Mutations in a nanobody directed at a Streptomyces aminotransferase

The target was a class I/II-fold pyridoxal phosphate-dependent aminotransferase from Streptomyces, possibly a single domain of it: MAWEHLLQELLTADLTAELSKRRSALDERRQATLNALAVVPGVHVDADARGAFFVFADVSGTHGLRSGDRTISSAADFAELLLAQANVAVVPGSDFAAPDHVRISYTVSPDRLTEALERTGAFVAGLT

The starting nanobody, numbered sequentially rather than by an antibody scheme, was the initial baseline: EVQLVESGGGLVQAGGSLRLSCVASGITRPLDFTAWYRQPPGNERDWVATIVRSMTSYADSVKGRFTVSRDNAKNTLYLQMNSLEPEDTATYYCWDLHYSIWGQGTLVTVSS

Folding the sequences together gives this model.
């Protein structure tokens, strides 16, 4: 990204090493999030992550499934029901021309990320 | 100081089984988001399996052959590896999200 490129041009050797550690830790967290989402049926993560701090997940595999009396027919339905039933907030991709996707941040604290993934997994596992 | 220590690696014939352990010490909370990785000789580290509390996921290349599990009483993660193939030869590492740490690795060599 342009901001990261500019930072690297301004770095000293010591500052460069510290920034590289931070980027490696974010990349490890992104990879862990991508791999953990594979436990969630009906959710597929595209390799094309557009931000350094989030991933886009294809939730179209949940379309047609039911949460109680509600049928999921869109990523917006998925996001709404996930928030209502599991207290996990994701951003539906209709705001980003990706109507079958949700945006998931992985830069929250490890505790929050772990809880969000567990609640999302339980929510999807409860769909009928 | 938090540490992860892998063990259980060794030489095994193709078709064989091994069980790897990853023992955590110095932790102040249960390990609940951990993963196994492997680094084949001369290659980059590849993801193998993840366990998030009770949920597990696996790389396609090991699905059906490997099982990840956790014993919270022992602060230990396990990787049960069955039907081993020469392509499974690698140094195996465990990793934890909360502490953001790696173990030192344990070498698995699968001979034909």
């Amino acid at each position: 990204m342009a901001w990261e490129h500019l930072l690297q041009e301004l770095l000293t050797a010591d500052l460069t090493a510290e920034l590289s550690k931070r980027r490696s830790a974010l990349d490890e967290r992104r990879q862990a999030t991508l791999n953990a989402l594979a436990v969630v049926p009906g959710v597929h993560v595209d390799a094309d992550a557009r931000g350094a701090f989030f991933v886009f997940a294809d939730v179209s595999g949940t379309h047609g499934l039911r949460s109680g009396d509600r049928t999921i027919s869109s990523a917006a339905d998925f996001a709404e029901l996930l928030l209502a039933q599991a207290n996990v907030a994701v951003v539906p991709g209709s705001d980003f021309a990706a109507p079958d996707h949700v945006r998931i941040s992985y830069t929250v604290s490890p505790d929050r990320l772990t809880e969000a993934l567990e609640r999302t997994g339980a929510f999807v596992a409860g769909l009928t | 100081e938090v540490q992860l220590v892998e063990s259980g690696g060794g030489l095994v014939q193709a078709g064989g089984s091994l069980r790897l352990s990853c023992v955590a010490s110095g932790i102040t909370r249960p390990l609940d988001f951990t993963a196994w990785y492997r680094q084949p000789p001369g290659n980059e580290r590849d993801w193998v399996a993840t366990i998030v509390r009770s949920m597990t996921s696996y790389a396609d290349s090991v699905k059906g052959r490997f099982t990840v599990s956790r014993d919270n009483a022992k602060n230990t993660l396990y990787l049960q590896m069955n039907s081993l193939e020469p392509e499974d030869t690698a140094t195996y590492y465990c990793w934890d999200l909360h502490y953001s740490i790696w173990g030192q690795g344990t070498l698995v060599t699968v001979s034909s």

All structures and all effects of mutations described here were computed, not measured.

Round 1 put phenylalanine in place of Val52, a CDR2 residue that grazed target Ala36, Thr114 and Leu117. Predicted binding after this mutation was far weaker. No reliable pose emerged, perhaps because the ring was too large for the space.

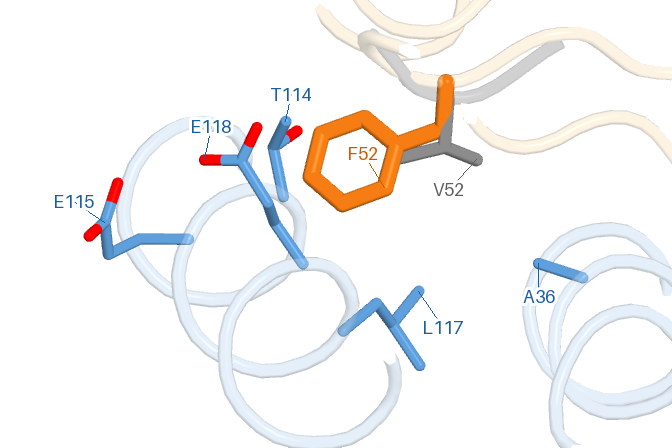
Phenylalanine (orange) replacing binder Val52 (gray), overlaid on the baseline pose, with target Ala36, Thr114, Glu115, Leu117 and Glu118 (blue). Dashes in these pictures mark polar contacts in a single prediction; the text goes by what most predictions agree on, which may be fewer bonds.

Round 2 placed serine at CDR1 Asp32, which lightly touched target Thr114. The prediction was essentially no change in binding. The serine hydrogen-bonded to target Glu118, but binder Met55 and Ser57 lost packing, possibly offsetting the gain. Aspartate was retained.

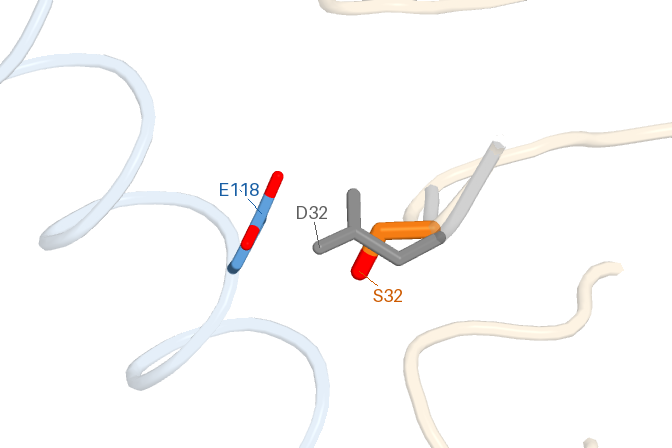
Serine replacing Asp32, with the baseline overlaid on the new pose, beside target Glu118.

Round 3 tested leucine in place of CDR1 Phe33, which lay against target Ala32, Ala36, Leu113, Thr114 and Leu117. The variant's modelled affinity seemed about the same as the baseline's. Leucine only brushed target Ala32, Thr114 and Leu117, so the ring's broader contact appeared dispensable, although Phe33 was kept.

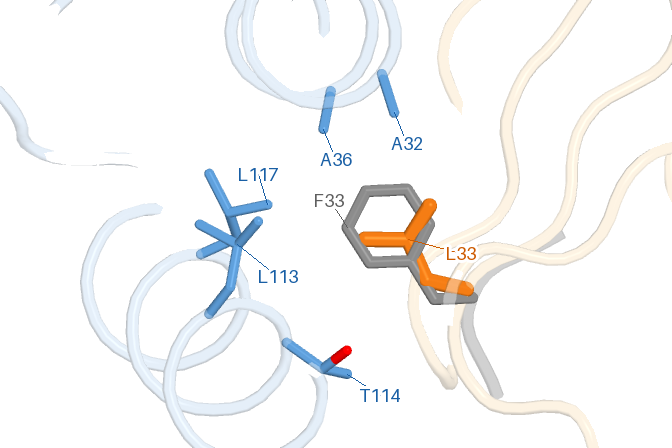
Leucine replacing Phe33, with target Ala32, Ala36, Leu113, Thr114 and Leu117.

Round 4 introduced methionine in place of CDR2 Thr50, which rested on target Ala36. Engagement with the target was predicted to be enhanced. Methionine reached target Ala32 and Asn35 as well, and its long, flexible side chain probably covered this helix better, even though binder Met55 and Ser57 each lost a contact. This variant became the baseline.

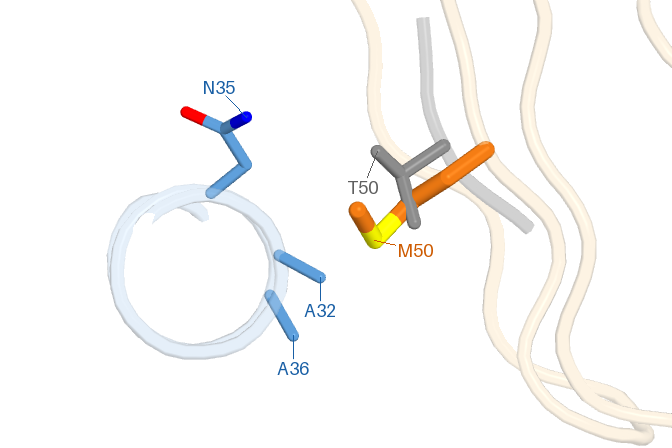
Methionine replacing Thr50, with target Ala32, Asn35 and Ala36.

Round 5 put aspartate in place of CDR3 Ser100, which skimmed target Ala25 and Glu28. Affinity was estimated to be lower than the baseline's. The aspartate brushed only Ala25. Binder His98 gained contacts with target Pro110 and Asp111, but binder Trp95 lost its hydrogen bond to Glu28, and Met55 and Leu97 lost packing. Repulsion from Glu28 may have shifted the loop, and the mutation was dropped.

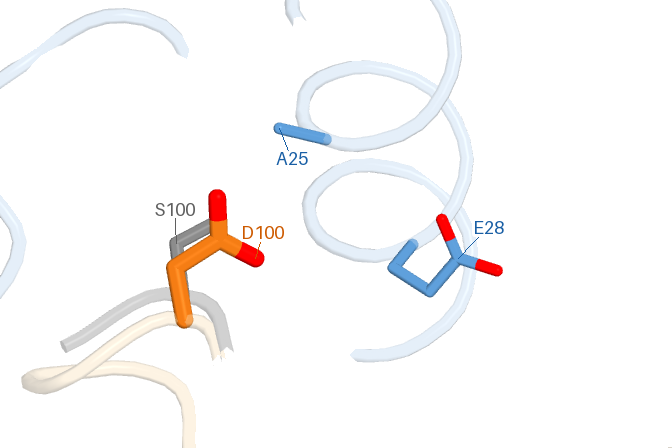
Aspartate replacing Ser100, with target Ala25 and Glu28.

Round 6 tried aspartate in place of CDR2 Ser54, which made marginal contact with target Glu118. In the prediction, this binder roughly matched the baseline. The aspartate had no consistent partner, while binder His98 settled against target Pro110. Little contact had apparently been at stake, and serine stayed.

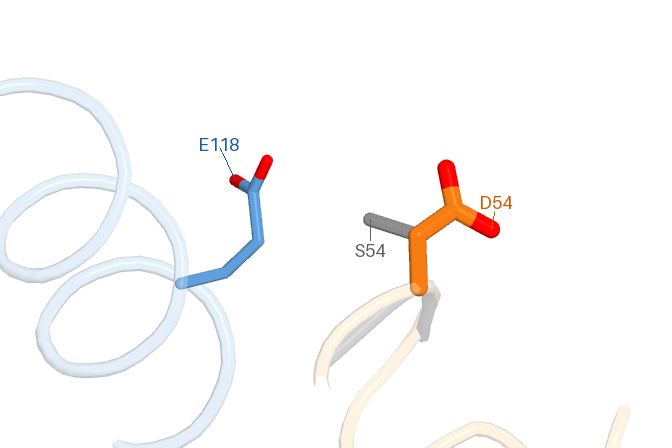
Aspartate replacing Ser54, with target Glu118.

Round 7 placed tyrosine at binder Arg29, a CDR1 residue salt-bridged to target Asp111. Computed binding was much weaker. The complex could not be placed reliably, plausibly because a neutral ring could not replace the charge pair.

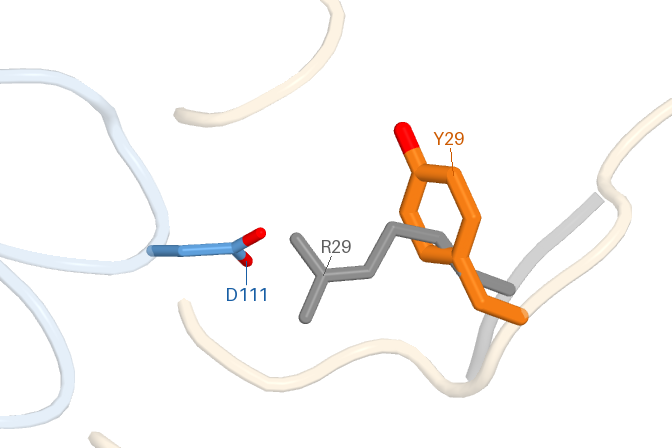
Tyrosine replacing binder Arg29, overlaid on the baseline pose, with target Asp111.

Round 8 put isoleucine in place of CDR3 Leu97, which nestled against target Arg29, Pro110 and Leu113. The prediction was a far worse binder, with no dependable pose. Because the two residues are isomers, shape was the likely cause: isoleucine branches closer to the backbone.

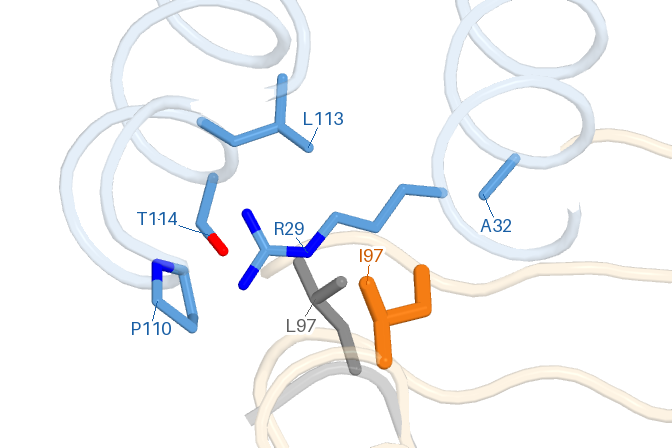
Isoleucine replacing Leu97, overlaid on the baseline pose, with target Arg29, Ala32, Pro110, Leu113 and Thr114.

Round 9 introduced glutamate in place of CDR2 Met55, which then contacted target Ala36, Val39 and Leu117. The variant's modelled affinity appeared far below the baseline's. Its pose was uncertain, consistent with the cost of burying a charge against nonpolar side chains.

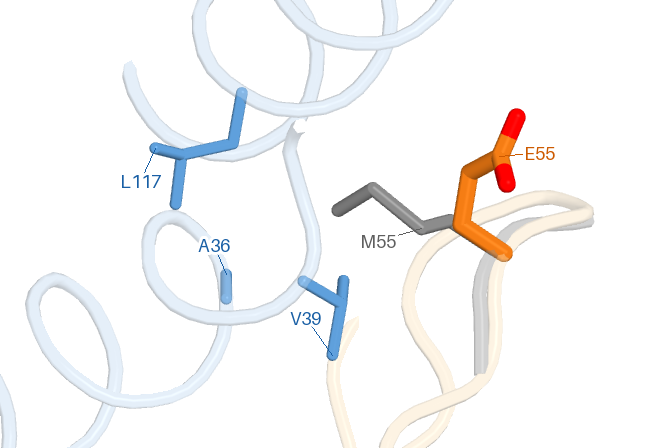
Glutamate replacing Met55, overlaid on the baseline pose, with target Ala36, Val39 and Leu117.

Round 10 tested isoleucine in place of binder Arg29, the partner of target Asp111. Engagement was predicted to be severely impaired. Again no credible pose was found. Aromatic and aliphatic replacements had fared alike, suggesting that arginine's charge and reach mattered.

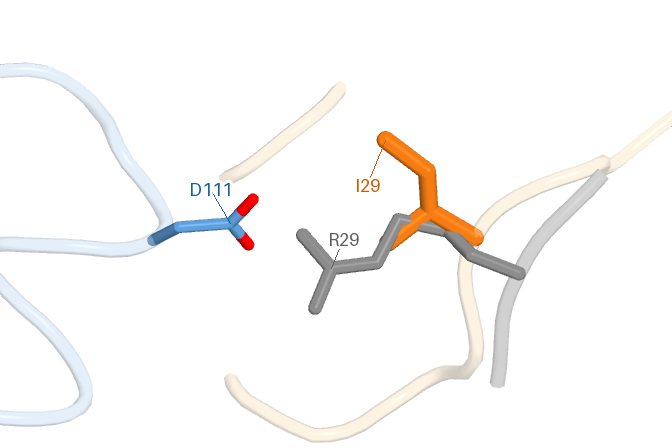
Isoleucine replacing binder Arg29, overlaid on the baseline pose, with target Asp111.

Round 11 put tryptophan in place of CDR2 Thr56, which only grazed target Val39. Affinity was estimated to be much lower than the baseline's, and no pose was well supported. So slight a contact did not explain the loss, though the bulky ring may have disturbed the loop.

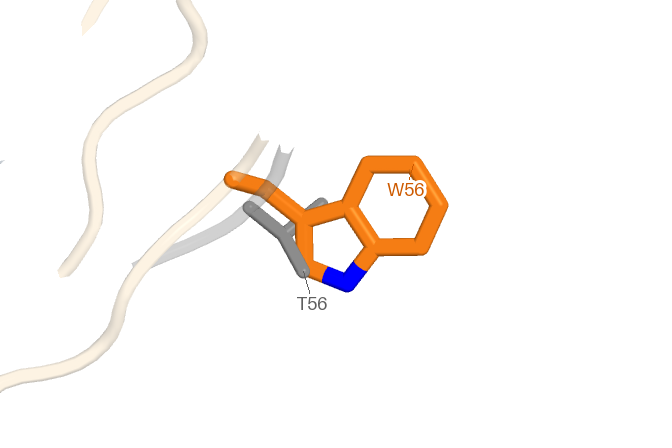
Tryptophan replacing Thr56, overlaid on the baseline pose, with no target residue close enough to draw.

Round 12 placed isoleucine at CDR2 Val52, which by then sat against target Thr114. This binder was predicted to outbind the baseline. Isoleucine kept that contact and added target Leu117. One extra carbon apparently filled a space that could not take phenylalanine, and the mutation joined Met50 in the baseline.

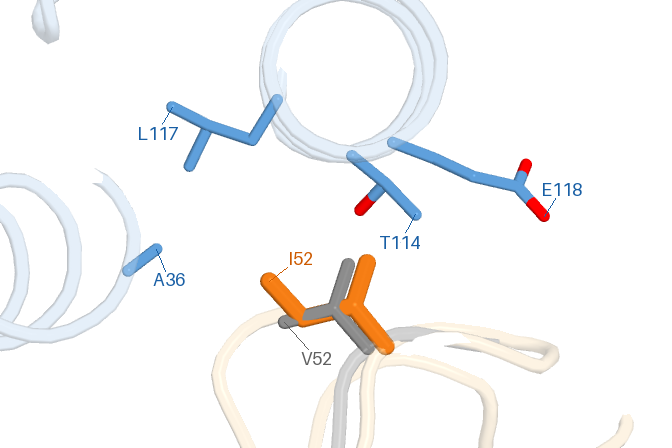
Isoleucine replacing Val52, with target Ala36, Thr114, Leu117 and Glu118.

Round 13 tried leucine in place of CDR2 Arg53, which lay along target Thr114 and Glu118 and formed a salt bridge with the latter. Predicted binding was far weaker. No trustworthy pose remained, and a short, nonpolar side chain probably suited this acidic surface poorly.

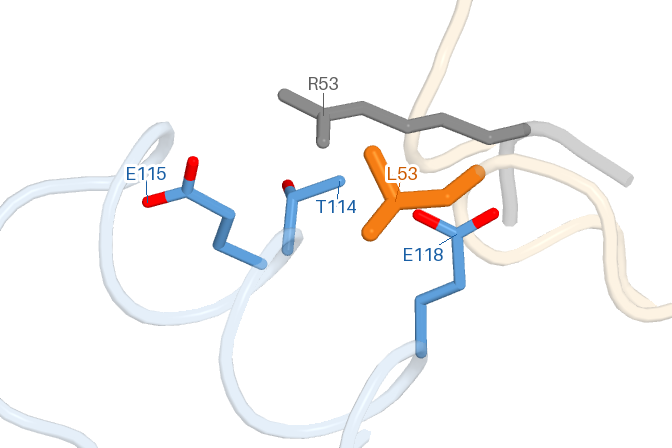
Leucine replacing Arg53, overlaid on the baseline pose, with target Thr114, Glu115 and Glu118.

Round 14 put tyrosine in place of the same Arg53, with its packing and salt bridge. The prediction was a worse binder, though less severely so than with leucine. Tyrosine preserved the packing on target Thr114 and Glu118 but not the charge pair, suggesting that both contributed. Arginine was kept.

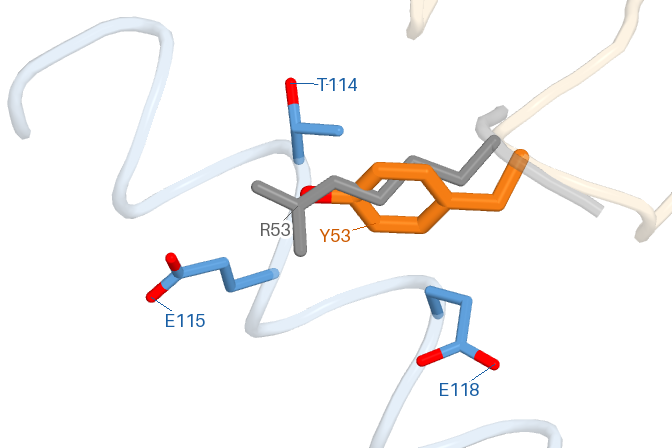
Tyrosine replacing Arg53, with target Thr114, Glu115 and Glu118.

Round 15 introduced aspartate in place of CDR2 Ser57, which rested against target Val39. Modelled affinity seemed far lower than the baseline's. The pose was unresolved, perhaps because a larger, charged group was unwelcome beside the valine.

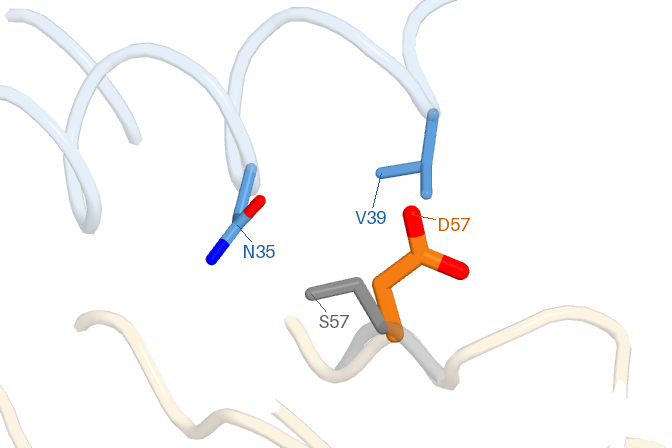
Aspartate replacing Ser57, overlaid on the baseline pose, with target Asn35 and Val39.

Round 16 again tested serine in place of binder Asp32, which now lay near the like charge of target Asp111. Engagement was predicted to be roughly preserved. The serine brushed target Thr114, and binder Ser54 gained a backbone hydrogen bond to target Glu118. Any repulsion had apparently cost little, and Asp32 remained.

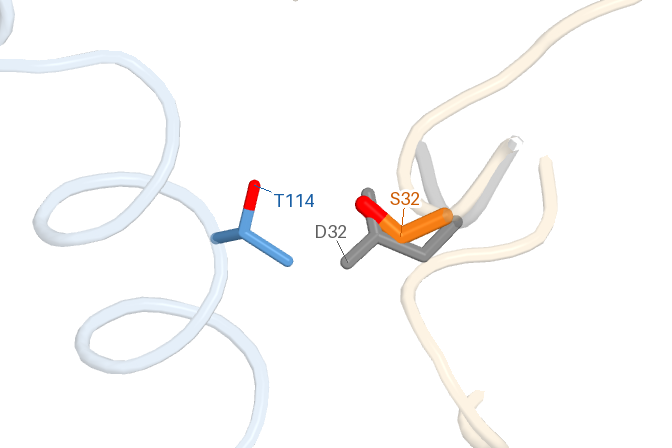
Serine replacing Asp32, with target Thr114.

Round 17 put glycine in place of Ser57, the CDR2 residue against target Val39. Affinity was estimated to be higher than the baseline's. Glycine scarcely touched Val39, but framework Trp47 now packed against it. Target Glu118 gained a backbone hydrogen bond from binder Ser54 and packing from Met55, while Met50 lost contact with target Ala32. Removing the side chain may have let the surfaces settle closer, which would also fit the result with aspartate. Gly57 entered the baseline.

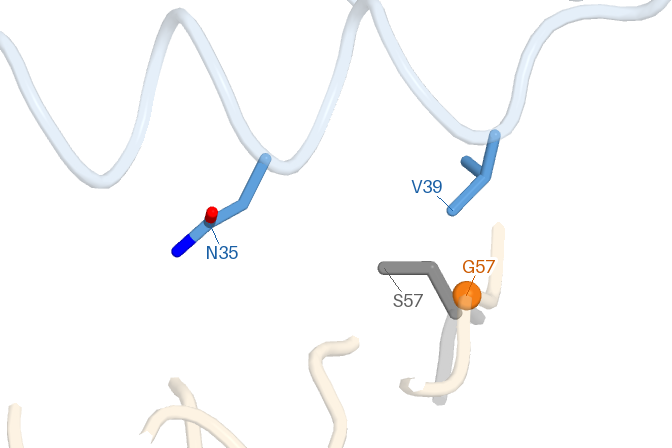
Glycine replacing Ser57, with target Asn35 and Val39.

Round 18 placed phenylalanine at CDR2 Met50, which then packed only against target Ala36. This binder was predicted to perform about as well as the baseline. The ring contacted target Asn35, Ala36 and Val39, but binder Trp47 lost Val39, so one contact seemingly replaced another. Methionine stayed.

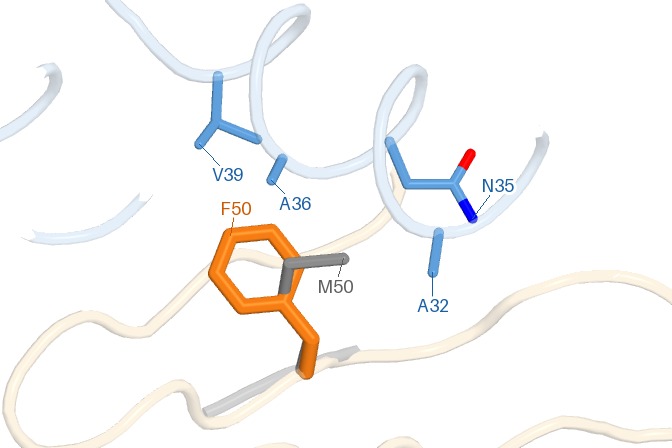
Phenylalanine replacing Met50, with target Ala32, Asn35, Ala36 and Val39.

The best design carried Met50, Ile52 and Gly57. It had a confidently modelled interface and was predicted to bind far better than the starting nanobody: EVQLVESGGGLVQAGGSLRLSCVASGITRPLDFTAWYRQPPGNERDWVAMIIRSMTGYADSVKGRFTVSRDNAKNTLYLQMNSLEPEDTATYYCWDLHYSIWGQGTLVTVSS

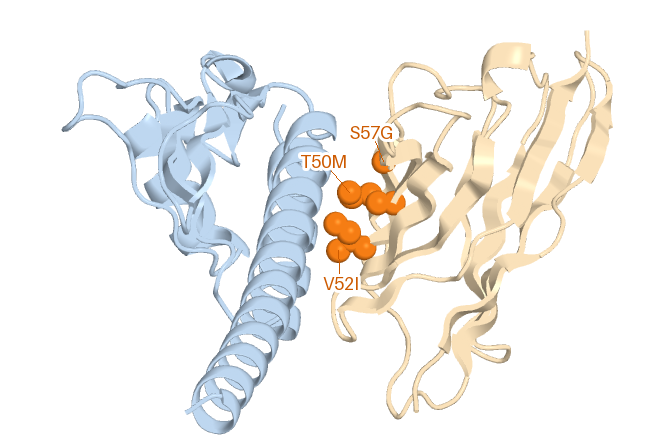
The final complex, with the target in pale blue, the binder in pale orange and the changed side chains as orange spheres.

Overall, the predictions favored close nonpolar packing on the target's helices, flanked by arginines facing acidic residues. In the binder, this meant methionine or phenylalanine at position 50 over target Ala36, isoleucine at 52 against target Thr114 and Leu117, glycine at 57 beside target Val39, and leucine at 97 against target Arg29 and Pro110. Binder Arg29 was preferred opposite target Asp111, and Arg53 beside target Glu118, although the latter salt bridge was absent from the final model. Binder Trp47 packed against target Asn35 and Val39, and Trp95 and Trp102 hydrogen-bonded to target Glu28, but none was varied. Binder positions 32, 33 and 54 tolerated the replacements tried. The predictions disfavored replacing either arginine with the neutral residues tested, large rings at 52 or 56, isoleucine at 97, and acidic side chains at 55, 57 or 100.